# Nanobody design review: a bacterial DUF2914 domain-containing protein

Target, a bacterial DUF2914 domain-containing protein: MRVEEIGEAVEVIALFHSGRLSPLKFRWRENVYRVMRIQGGWTTDEGLTRYHHFAVVAEGPDVYELSYNERGHDWRIEKVSLVG

Starting nanobody, numbered sequentially along the chain: EVQLVESGGGVVQPGGSLRLSCVASRISISKSRMAWYRQTPGNQRDWLATITKRGTAYYADSVKGRFTVSRDNAKNTVYLQMNSLRPEDTALYYCRDMREDYWGQGTLVTVSS

Predicted structure:
């Protein structure tokens, strides 16, 4: 398994329900990926900004790490764990 | 308008084989990741296979070793070869263009003893 550092902006459709944020699908490099399972979630803080991170599985074996900027309300793809 | 049309479904005995086709019109699939899904009544669509624009294929564990996805960009077509079919493979099968998020209408596969 290899990890590729990405750090690109992405468009995400997400659900916010009962205080929980869940990404449902994202567009990355002209492809729409549908989230099939969220493997994990965590938060980090950088200064006054909190980020919500999600390790998601979509249509394939790879795991995608998405981050949500709580202050800017924008999403990024940070890493892809490639099954190799 | 853009259409993805699946074909090749039918009734087959357990252990049998079928080859599904998905023909695209009004878009070129040459730049798209393409995927196959299936759906049984009362359930969400299950992802089965993805093929990249360069032809690399990925499979769900439930079909790995039995199903093969391929593409023929000159014919604007994606295929799903299904071997060693089991009753639990009975479903409506969909193809999807991941670039523009288009879906076909589905083709029915019935595996019955």
């Amino acid at each position: 398994m290899r990890v590729e550092e990405i750090g690109e902006a992405v468009e995400v459709i997400a659900l916010f329900h009962s205080g929980r944020l869940s990404p449902l699908k994202f567009r990355w490099r002209e492809n729409v990926y549908r989230v099939m399972r969220i493997q994990g979630g965590w938060t980090t803080d950088e200064g006054l900004t909190r980020y919500h991170h999600f390790a998601v599985v979509a249509e394939g074996p790879d795991v995608y790490e998405l981050s949500y900027n709580e202050r800017g309300h924008d999403w990024r793809i940070e890493k892809v764990s490639l099954v190799g | 308008e853009v259409q993805l049309v699946e074909s090749g479904g039918g009734v087959v005995q357990p252990g049998g084989s079928l080859r599904l086709s998905c023909v695209a019109s009004r878009i070129s699939i040459s730049k798209s990741r393409m995927a196959w899904y299936r759906q049984t009544p009362g359930n969400q669509r299950d992802w089965l296979a993805t093929i990249t624009k360069r032809g690399t294929a990925y499979y769900a564990d439930s079909v790995k070793g039995r199903f093969t996805v391929s593409r023929d960009n000159a014919k604007n077509t994606v295929y799903l070869q299904m071997n060693s079919l089991r009753p639990e493979d009975t479903a409506l099968y969909y193809c999807r263009d991941m670039r523009e998020d288009y879906w076909g209408q589905g083709t029915l596969v019935t595996v019955s003893s």

All structures and effects on binding described here are computed, not measured.

## T50W + Y58F + D101Q

The calculation disfavors this candidate against its parent, the starting nanobody. In the parent's CDR2, T50 hydrogen-bonds to the backbone of target E59 and Y58 rests against target P61, while D101 in CDR3 forms salt bridges with target K25 and R34. The candidate has no reliable pose, but losing that negative charge and adding bulk at 50 are both plausible costs.

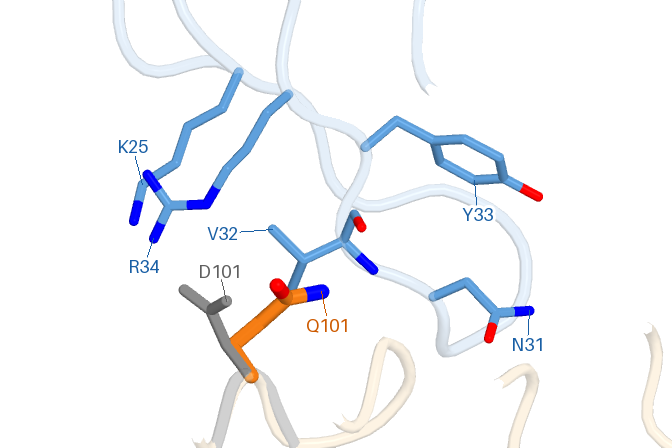
D101Q overlaid on the parent's pose near target K25, V32 and R34, with the old side chain gray, the new one orange and target residues blue. Dashes in these pictures mark polar contacts in a single prediction; the text follows the consensus of the predictions, so the two can differ.

## S32Y + R54E

This pair is also disfavored. Neither S32 in CDR1 nor R54 in CDR2 holds a steady contact with the target, yet the candidate cannot be placed with confidence. The contacts do not explain the result.

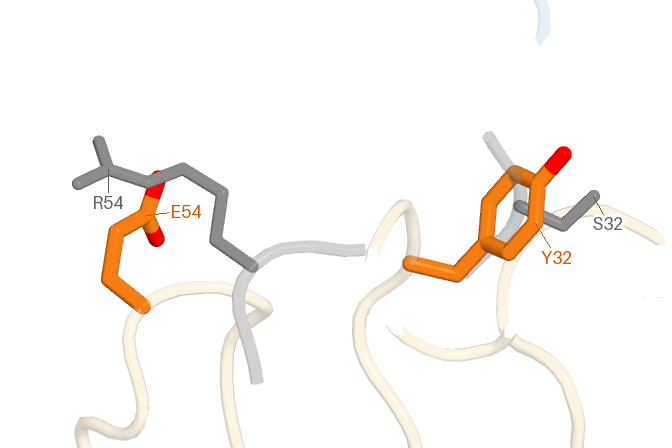
S32Y and R54E, with no target residue near enough to be drawn.

## R33I + M98L

The calculation prefers the parent. Its CDR1 residue R33 lies against target N31, while M98 in CDR3 pairs backbone to backbone with target V32 and leans on target Y33 and E59. Branched, greasy replacements may suit this largely polar patch poorly, though no dependable pose emerges to show it.

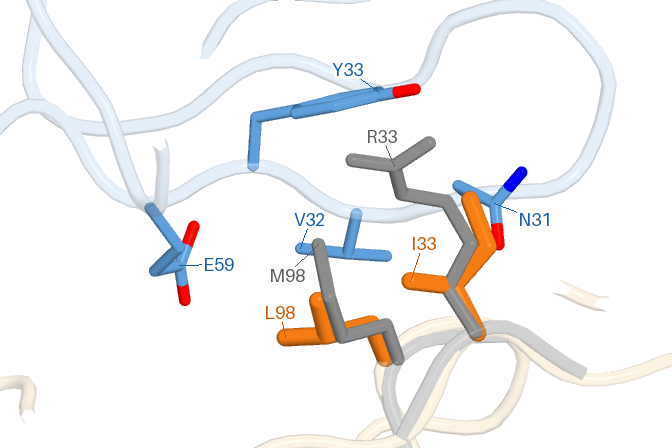
R33I and M98L on the parent's pose, near target N31, V32, Y33 and E59.

## Y58F + R96K

Conservative as they are, these swaps are disfavored and leave the pose uncertain. R96 in CDR3 both salt-bridges to target E59 and hydrogen-bonds to the target V32 backbone. Lysine keeps the charge but may not span both partners as arginine's forked tip does. Y58F, which removes only a hydroxyl, is not tested alone.

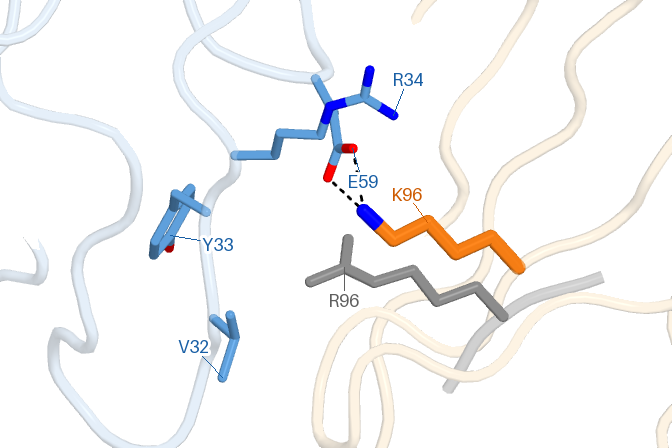
R96K near target V32, Y33, R34 and E59.

## T50E + R99P

This candidate is disfavored by the calculation, with no trustworthy pose. T50E would put an acid beside target E59, inviting repulsion. R99P removes the CDR3 salt bridge to target E30 and constrains the loop next to its backbone pairing with target V32. Either could be responsible.

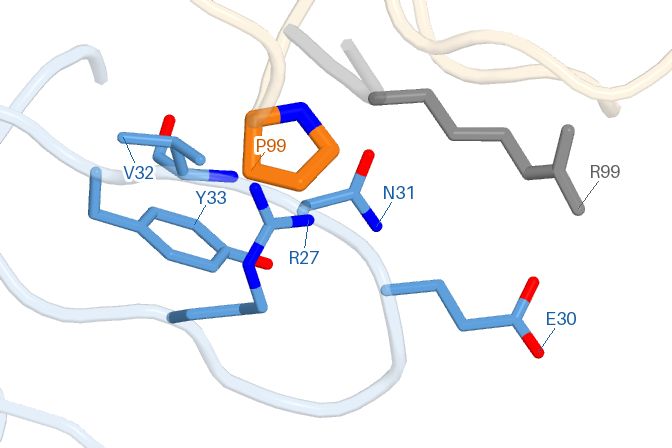
R99P on the parent's pose, near target R27, E30 and N31.

## R33H + Y58R + M98L

Again the parent is favored. The swaps shorten the side chain facing target N31, put a charge against target P61 and introduce branching beside target Y33. Without a settled pose, their effects cannot be told apart.

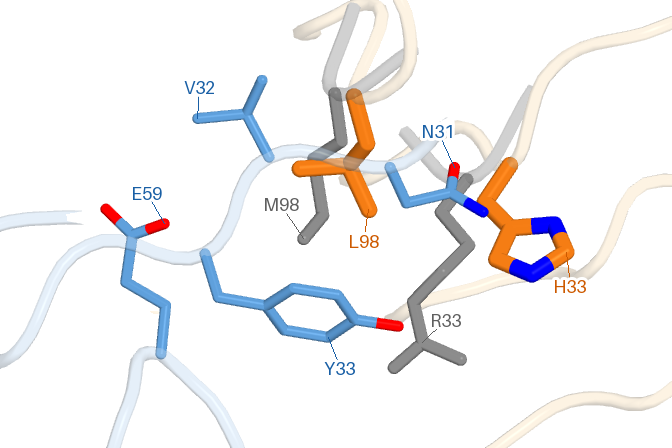
R33H and M98L near target N31, V32, Y33 and E59.

## R96D + M98F

The calculation disfavors this pair and finds no convincing placement. R96D turns the salt bridge with target E59 into a likely repulsion, even though it removes a like-charge approach to target R34. A rigid ring at 98 may also crowd target Y33.

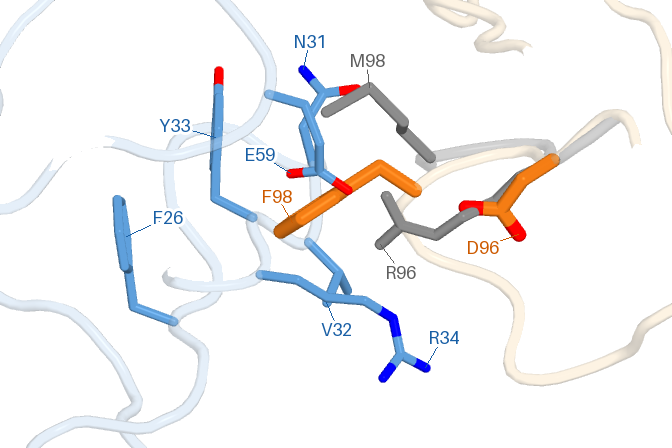
R96D and M98F on the parent's pose, near target V32, Y33, R34 and E59.

## R96K + D101I

These swaps are disfavored too. Isoleucine might preserve D101's contact with target V32, but it cannot pair with the charges of target K25 and R34, and lysine may replace R96 imperfectly. The pose is unresolved, so both explanations are inferences.

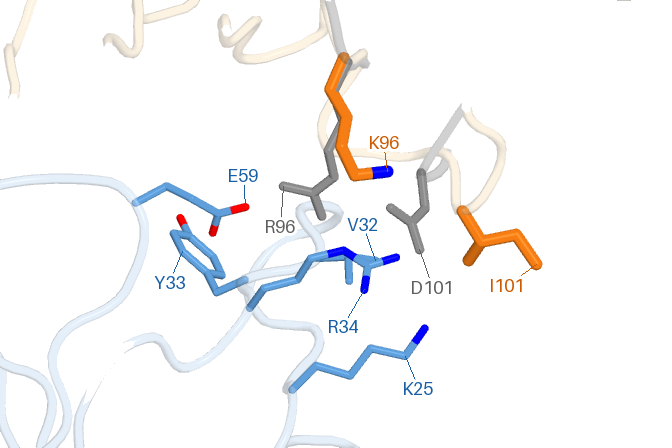
R96K and D101I on the parent's pose, near target K25, V32, R34 and E59.

## K53S + R54E + M98S

The calculation strongly favors this candidate, which becomes the parent. S98 keeps the backbone pairing with target V32, gives up methionine's contacts with target Y33 and E59, and hydrogen-bonds to target N31. Binder R33 now reaches target Y33, suggesting that the smaller residue makes room for it.

CDR2 positions 53 and 54 have no steady target contact before or after. Their swaps do make the nanobody less positive, which could help near the target's basic residues, so S98 cannot take sole credit.

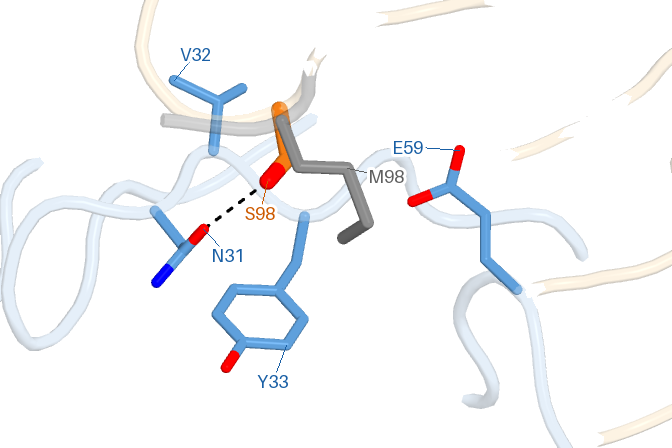
M98S near target N31, V32, Y33 and E59.

## R33D + R99W

This pair is strongly disfavored, and no reliable pose remains. Aspartate is short for R33's contacts with target N31 and Y33 and brings negative charge toward target E59. Tryptophan replaces R99's salt bridge to target E30 with a bulky ring that may be hard to accommodate.

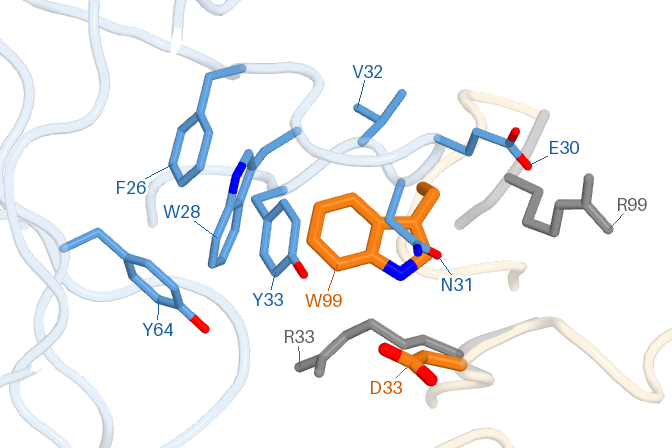
R33D and R99W on the parent's pose, near target E30, N31 and Y33.

## R33V + R96H

The parent is favored by a wide margin. Valine lacks R33's reach toward target N31 and Y33, and histidine, short and mostly neutral, is a poor substitute in R96's salt bridge with target E59. Losing both arginines may be why the candidate has no clear placement.

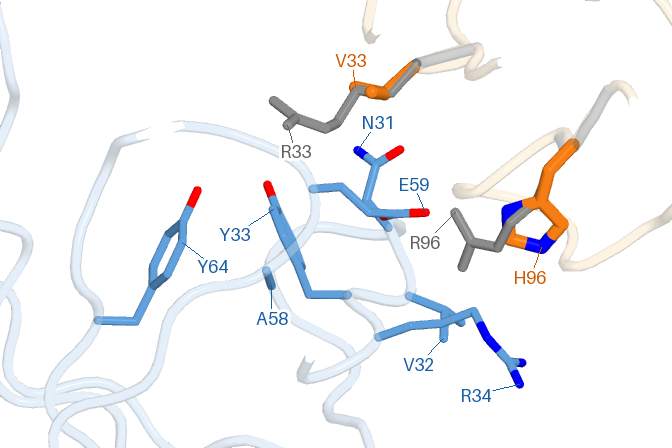
R33V and R96H on the parent's pose, near target N31, V32, Y33 and E59.

## R33K + T50G + R99Y

The calculation comes down heavily against these swaps and yields no dependable pose. Lysine keeps the charge at 33 but lacks arginine's flat tip, glycine removes the side chain beside target E59, and tyrosine cannot form a salt bridge with target E30. Their separate costs are unknown.

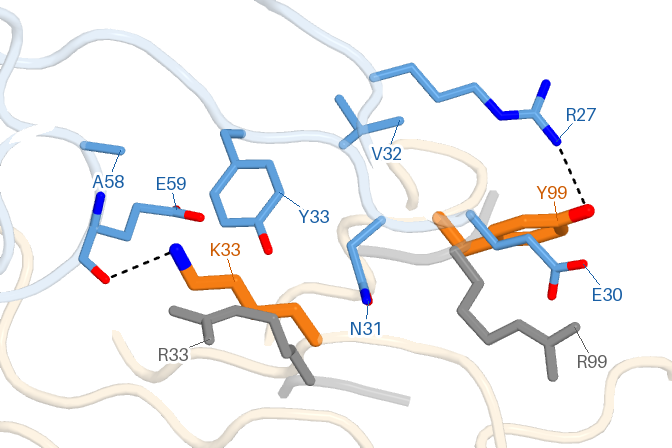
R33K and R99Y near target E30, N31, Y33 and E59.

## S28T + E54R + S98M

This partial reversion is strongly disfavored. M98 returns to target Y33 and E59 and keeps the backbone pairing with target V32, but serine's hydrogen bond to target N31 is gone. Binder positions 28 and 54 stay clear of steady contact. The result supports serine at 98 and suggests that the retained K53S is not enough, although the charge at 54 could matter too.

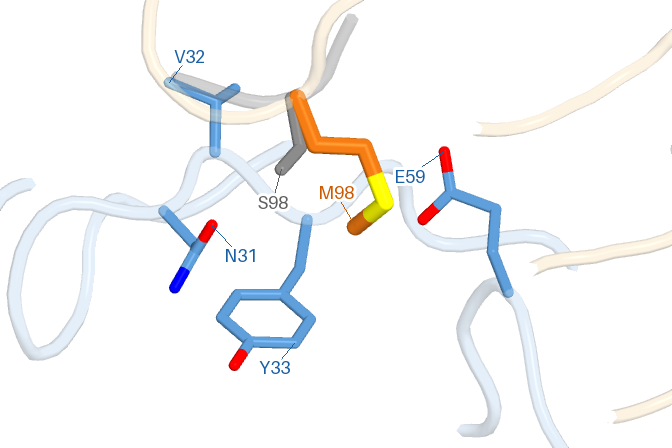
S98M near target N31, V32, Y33 and E59.

## T50I + Y58I

Favored by the calculation, this candidate becomes the parent. I50 trades threonine's backbone hydrogen bond for nonpolar contact with target E59, and I58 takes over tyrosine's place against target P61.

The surroundings shift as well. Binder R33 gains a salt bridge with target E59 and hydrogen-bonds to target Y33 instead of merely resting on it, while framework W47 gains a hydrogen bond to the target G60 backbone. Contacts between W47 and target M36, and between R96 and target R34, are lost. Together, the compact hydrophobic residues appear to seat this target loop better.

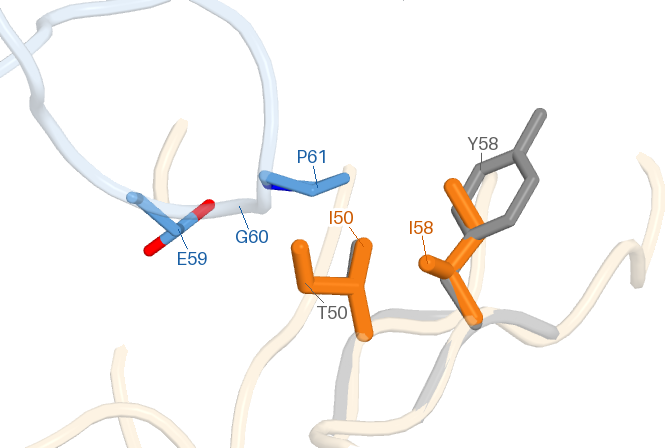
T50I and Y58I near target E59, G60 and P61, with the earlier binder overlaid on the new pose.

## R99K + E100F

The calculation favors this CDR3 pair, and it is carried forward. R99's salt bridge to target E30 and its backbone hydrogen bond to target R27 disappear, and K99 only grazes target E30, N31 and V32. E100 brushed target R27, whereas F100 makes no steady contact. These contacts do not explain the gain, but they show that the E30 salt bridge is dispensable here.

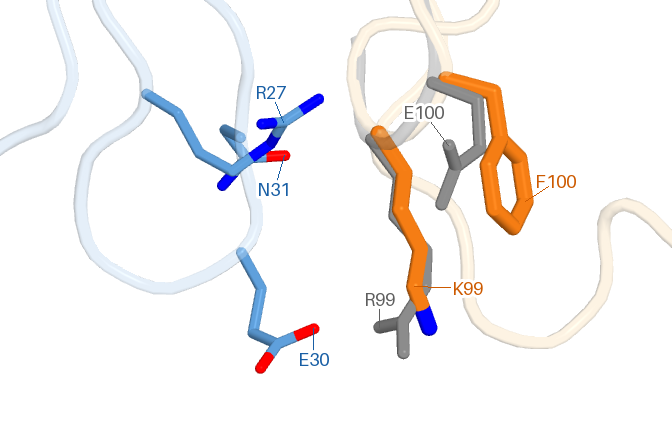
R99K and E100F near target R27, E30 and N31.

## R33P + D101G

These swaps are strongly disfavored, leaving no credible pose. In the parent, R33 touches target N31, hydrogen-bonds to target Y33 and salt-bridges to target E59, while D101 pairs with target K25 and R34. Proline and glycine can supply none of these charged links and may also distort their loops.

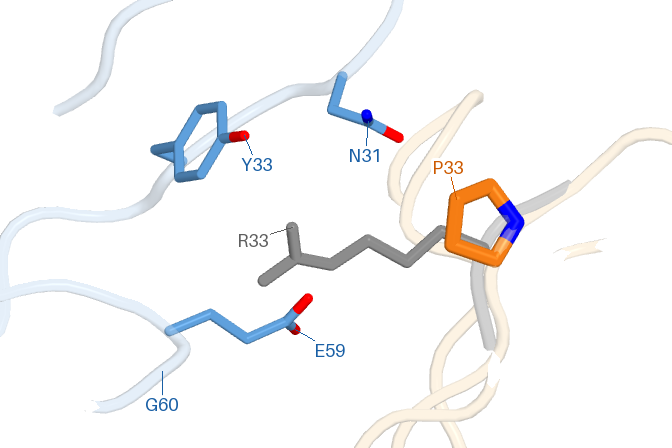
R33P on the parent's pose, near target N31, Y33, E59 and G60.

## A35H + S98Y + K99Y

The calculation greatly prefers the parent. There, binder A35 just reaches target E59, S98 now hydrogen-bonds to that same glutamate, and K99 skims target E30 to V32. Rings at these positions probably crowd the site, though the candidate's placement is too uncertain to tell.

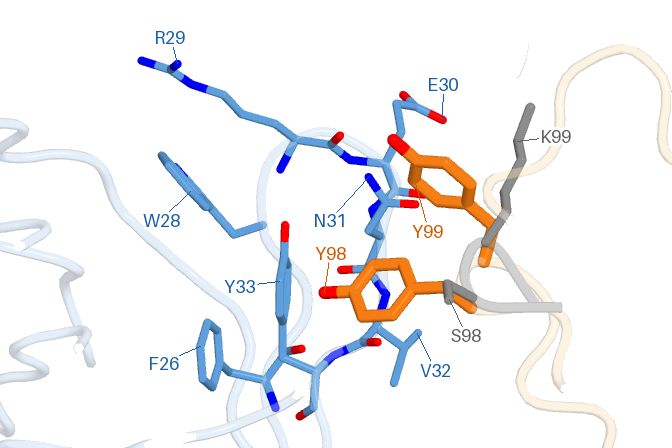
S98Y and K99Y on the parent's pose, near target W28, E30, N31, V32 and Y33.

## R96M + D101Y

This candidate is strongly disfavored and adopts a different pose. M96 has no steady target contact, and Y101 lies against target W28 and V80. The salt bridges to target E59, K25 and R34 from these positions are gone, suggesting that the charged pair helps set the nanobody's orientation.

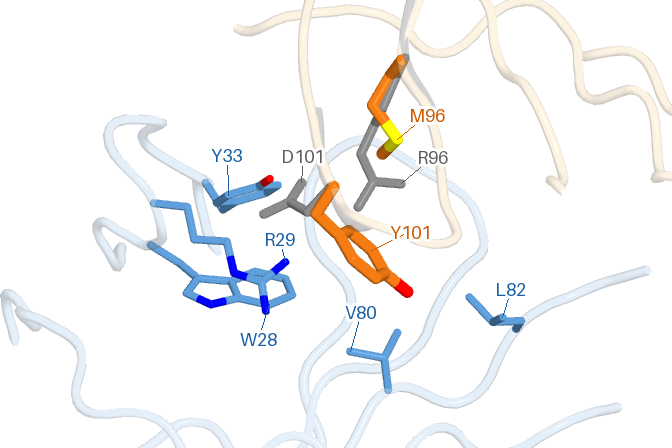
R96M and D101Y with target W28, R29, Y33, V80 and L82, the earlier binder overlaid on the new pose.

## The resulting design

The best design is the R99K + E100F candidate, which also carries T50I + K53S + R54E + Y58I + M98S. The calculation strongly favors it over the start, and its predicted interface is confident.

Final sequence: EVQLVESGGGVVQPGGSLRLSCVASRISISKSRMAWYRQTPGNQRDWLAIITSEGTAIYADSVKGRFTVSRDNAKNTVYLQMNSLRPEDTALYYCRDSKFDYWGQGTLVTVSS

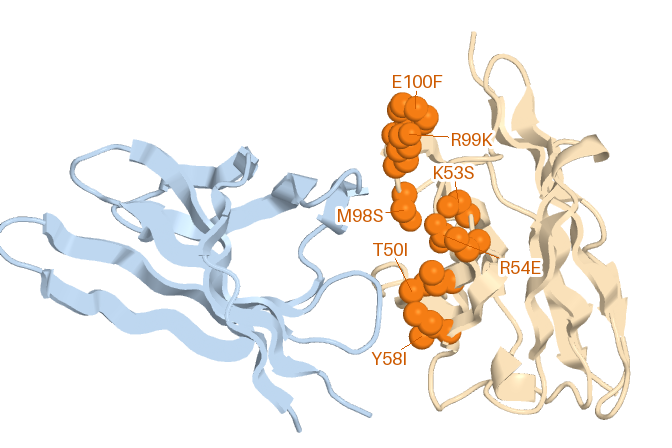
The final complex, with the target pale blue, the binder pale orange and side chains that differ from the start as orange spheres.

## What this target wants from a binder

The predictions favor a binder that surrounds target E59 and follows the strand from target N31 to R34. Arginines at binder 33 and 96 salt-bridge to E59, while framework Y37 and CDR3 S98 hydrogen-bond to it. R96 and S98 also hold the target V32 backbone, and an acid at binder 101 meets target K25 and R34. Every candidate replacing R33, R96 or D101 is disfavored, though always with other swaps present.

Along the target's E59 to P61 loop, the predictions favor isoleucines at binder 50 and 58 alongside W47. Framework Q44 adds a hydrogen bond to the target M36 backbone. Position 98 appears to suit a small polar side chain, and 99 can do without its salt bridge. S53, E54 and F100 belong to favored combinations but have no steady contact to explain a role.

The predictions argue against acids near target E59, larger hydrophobic residues at binder 98, aromatic rings at 99, and trading the charges at 33, 96 or 101 for nonpolar contact.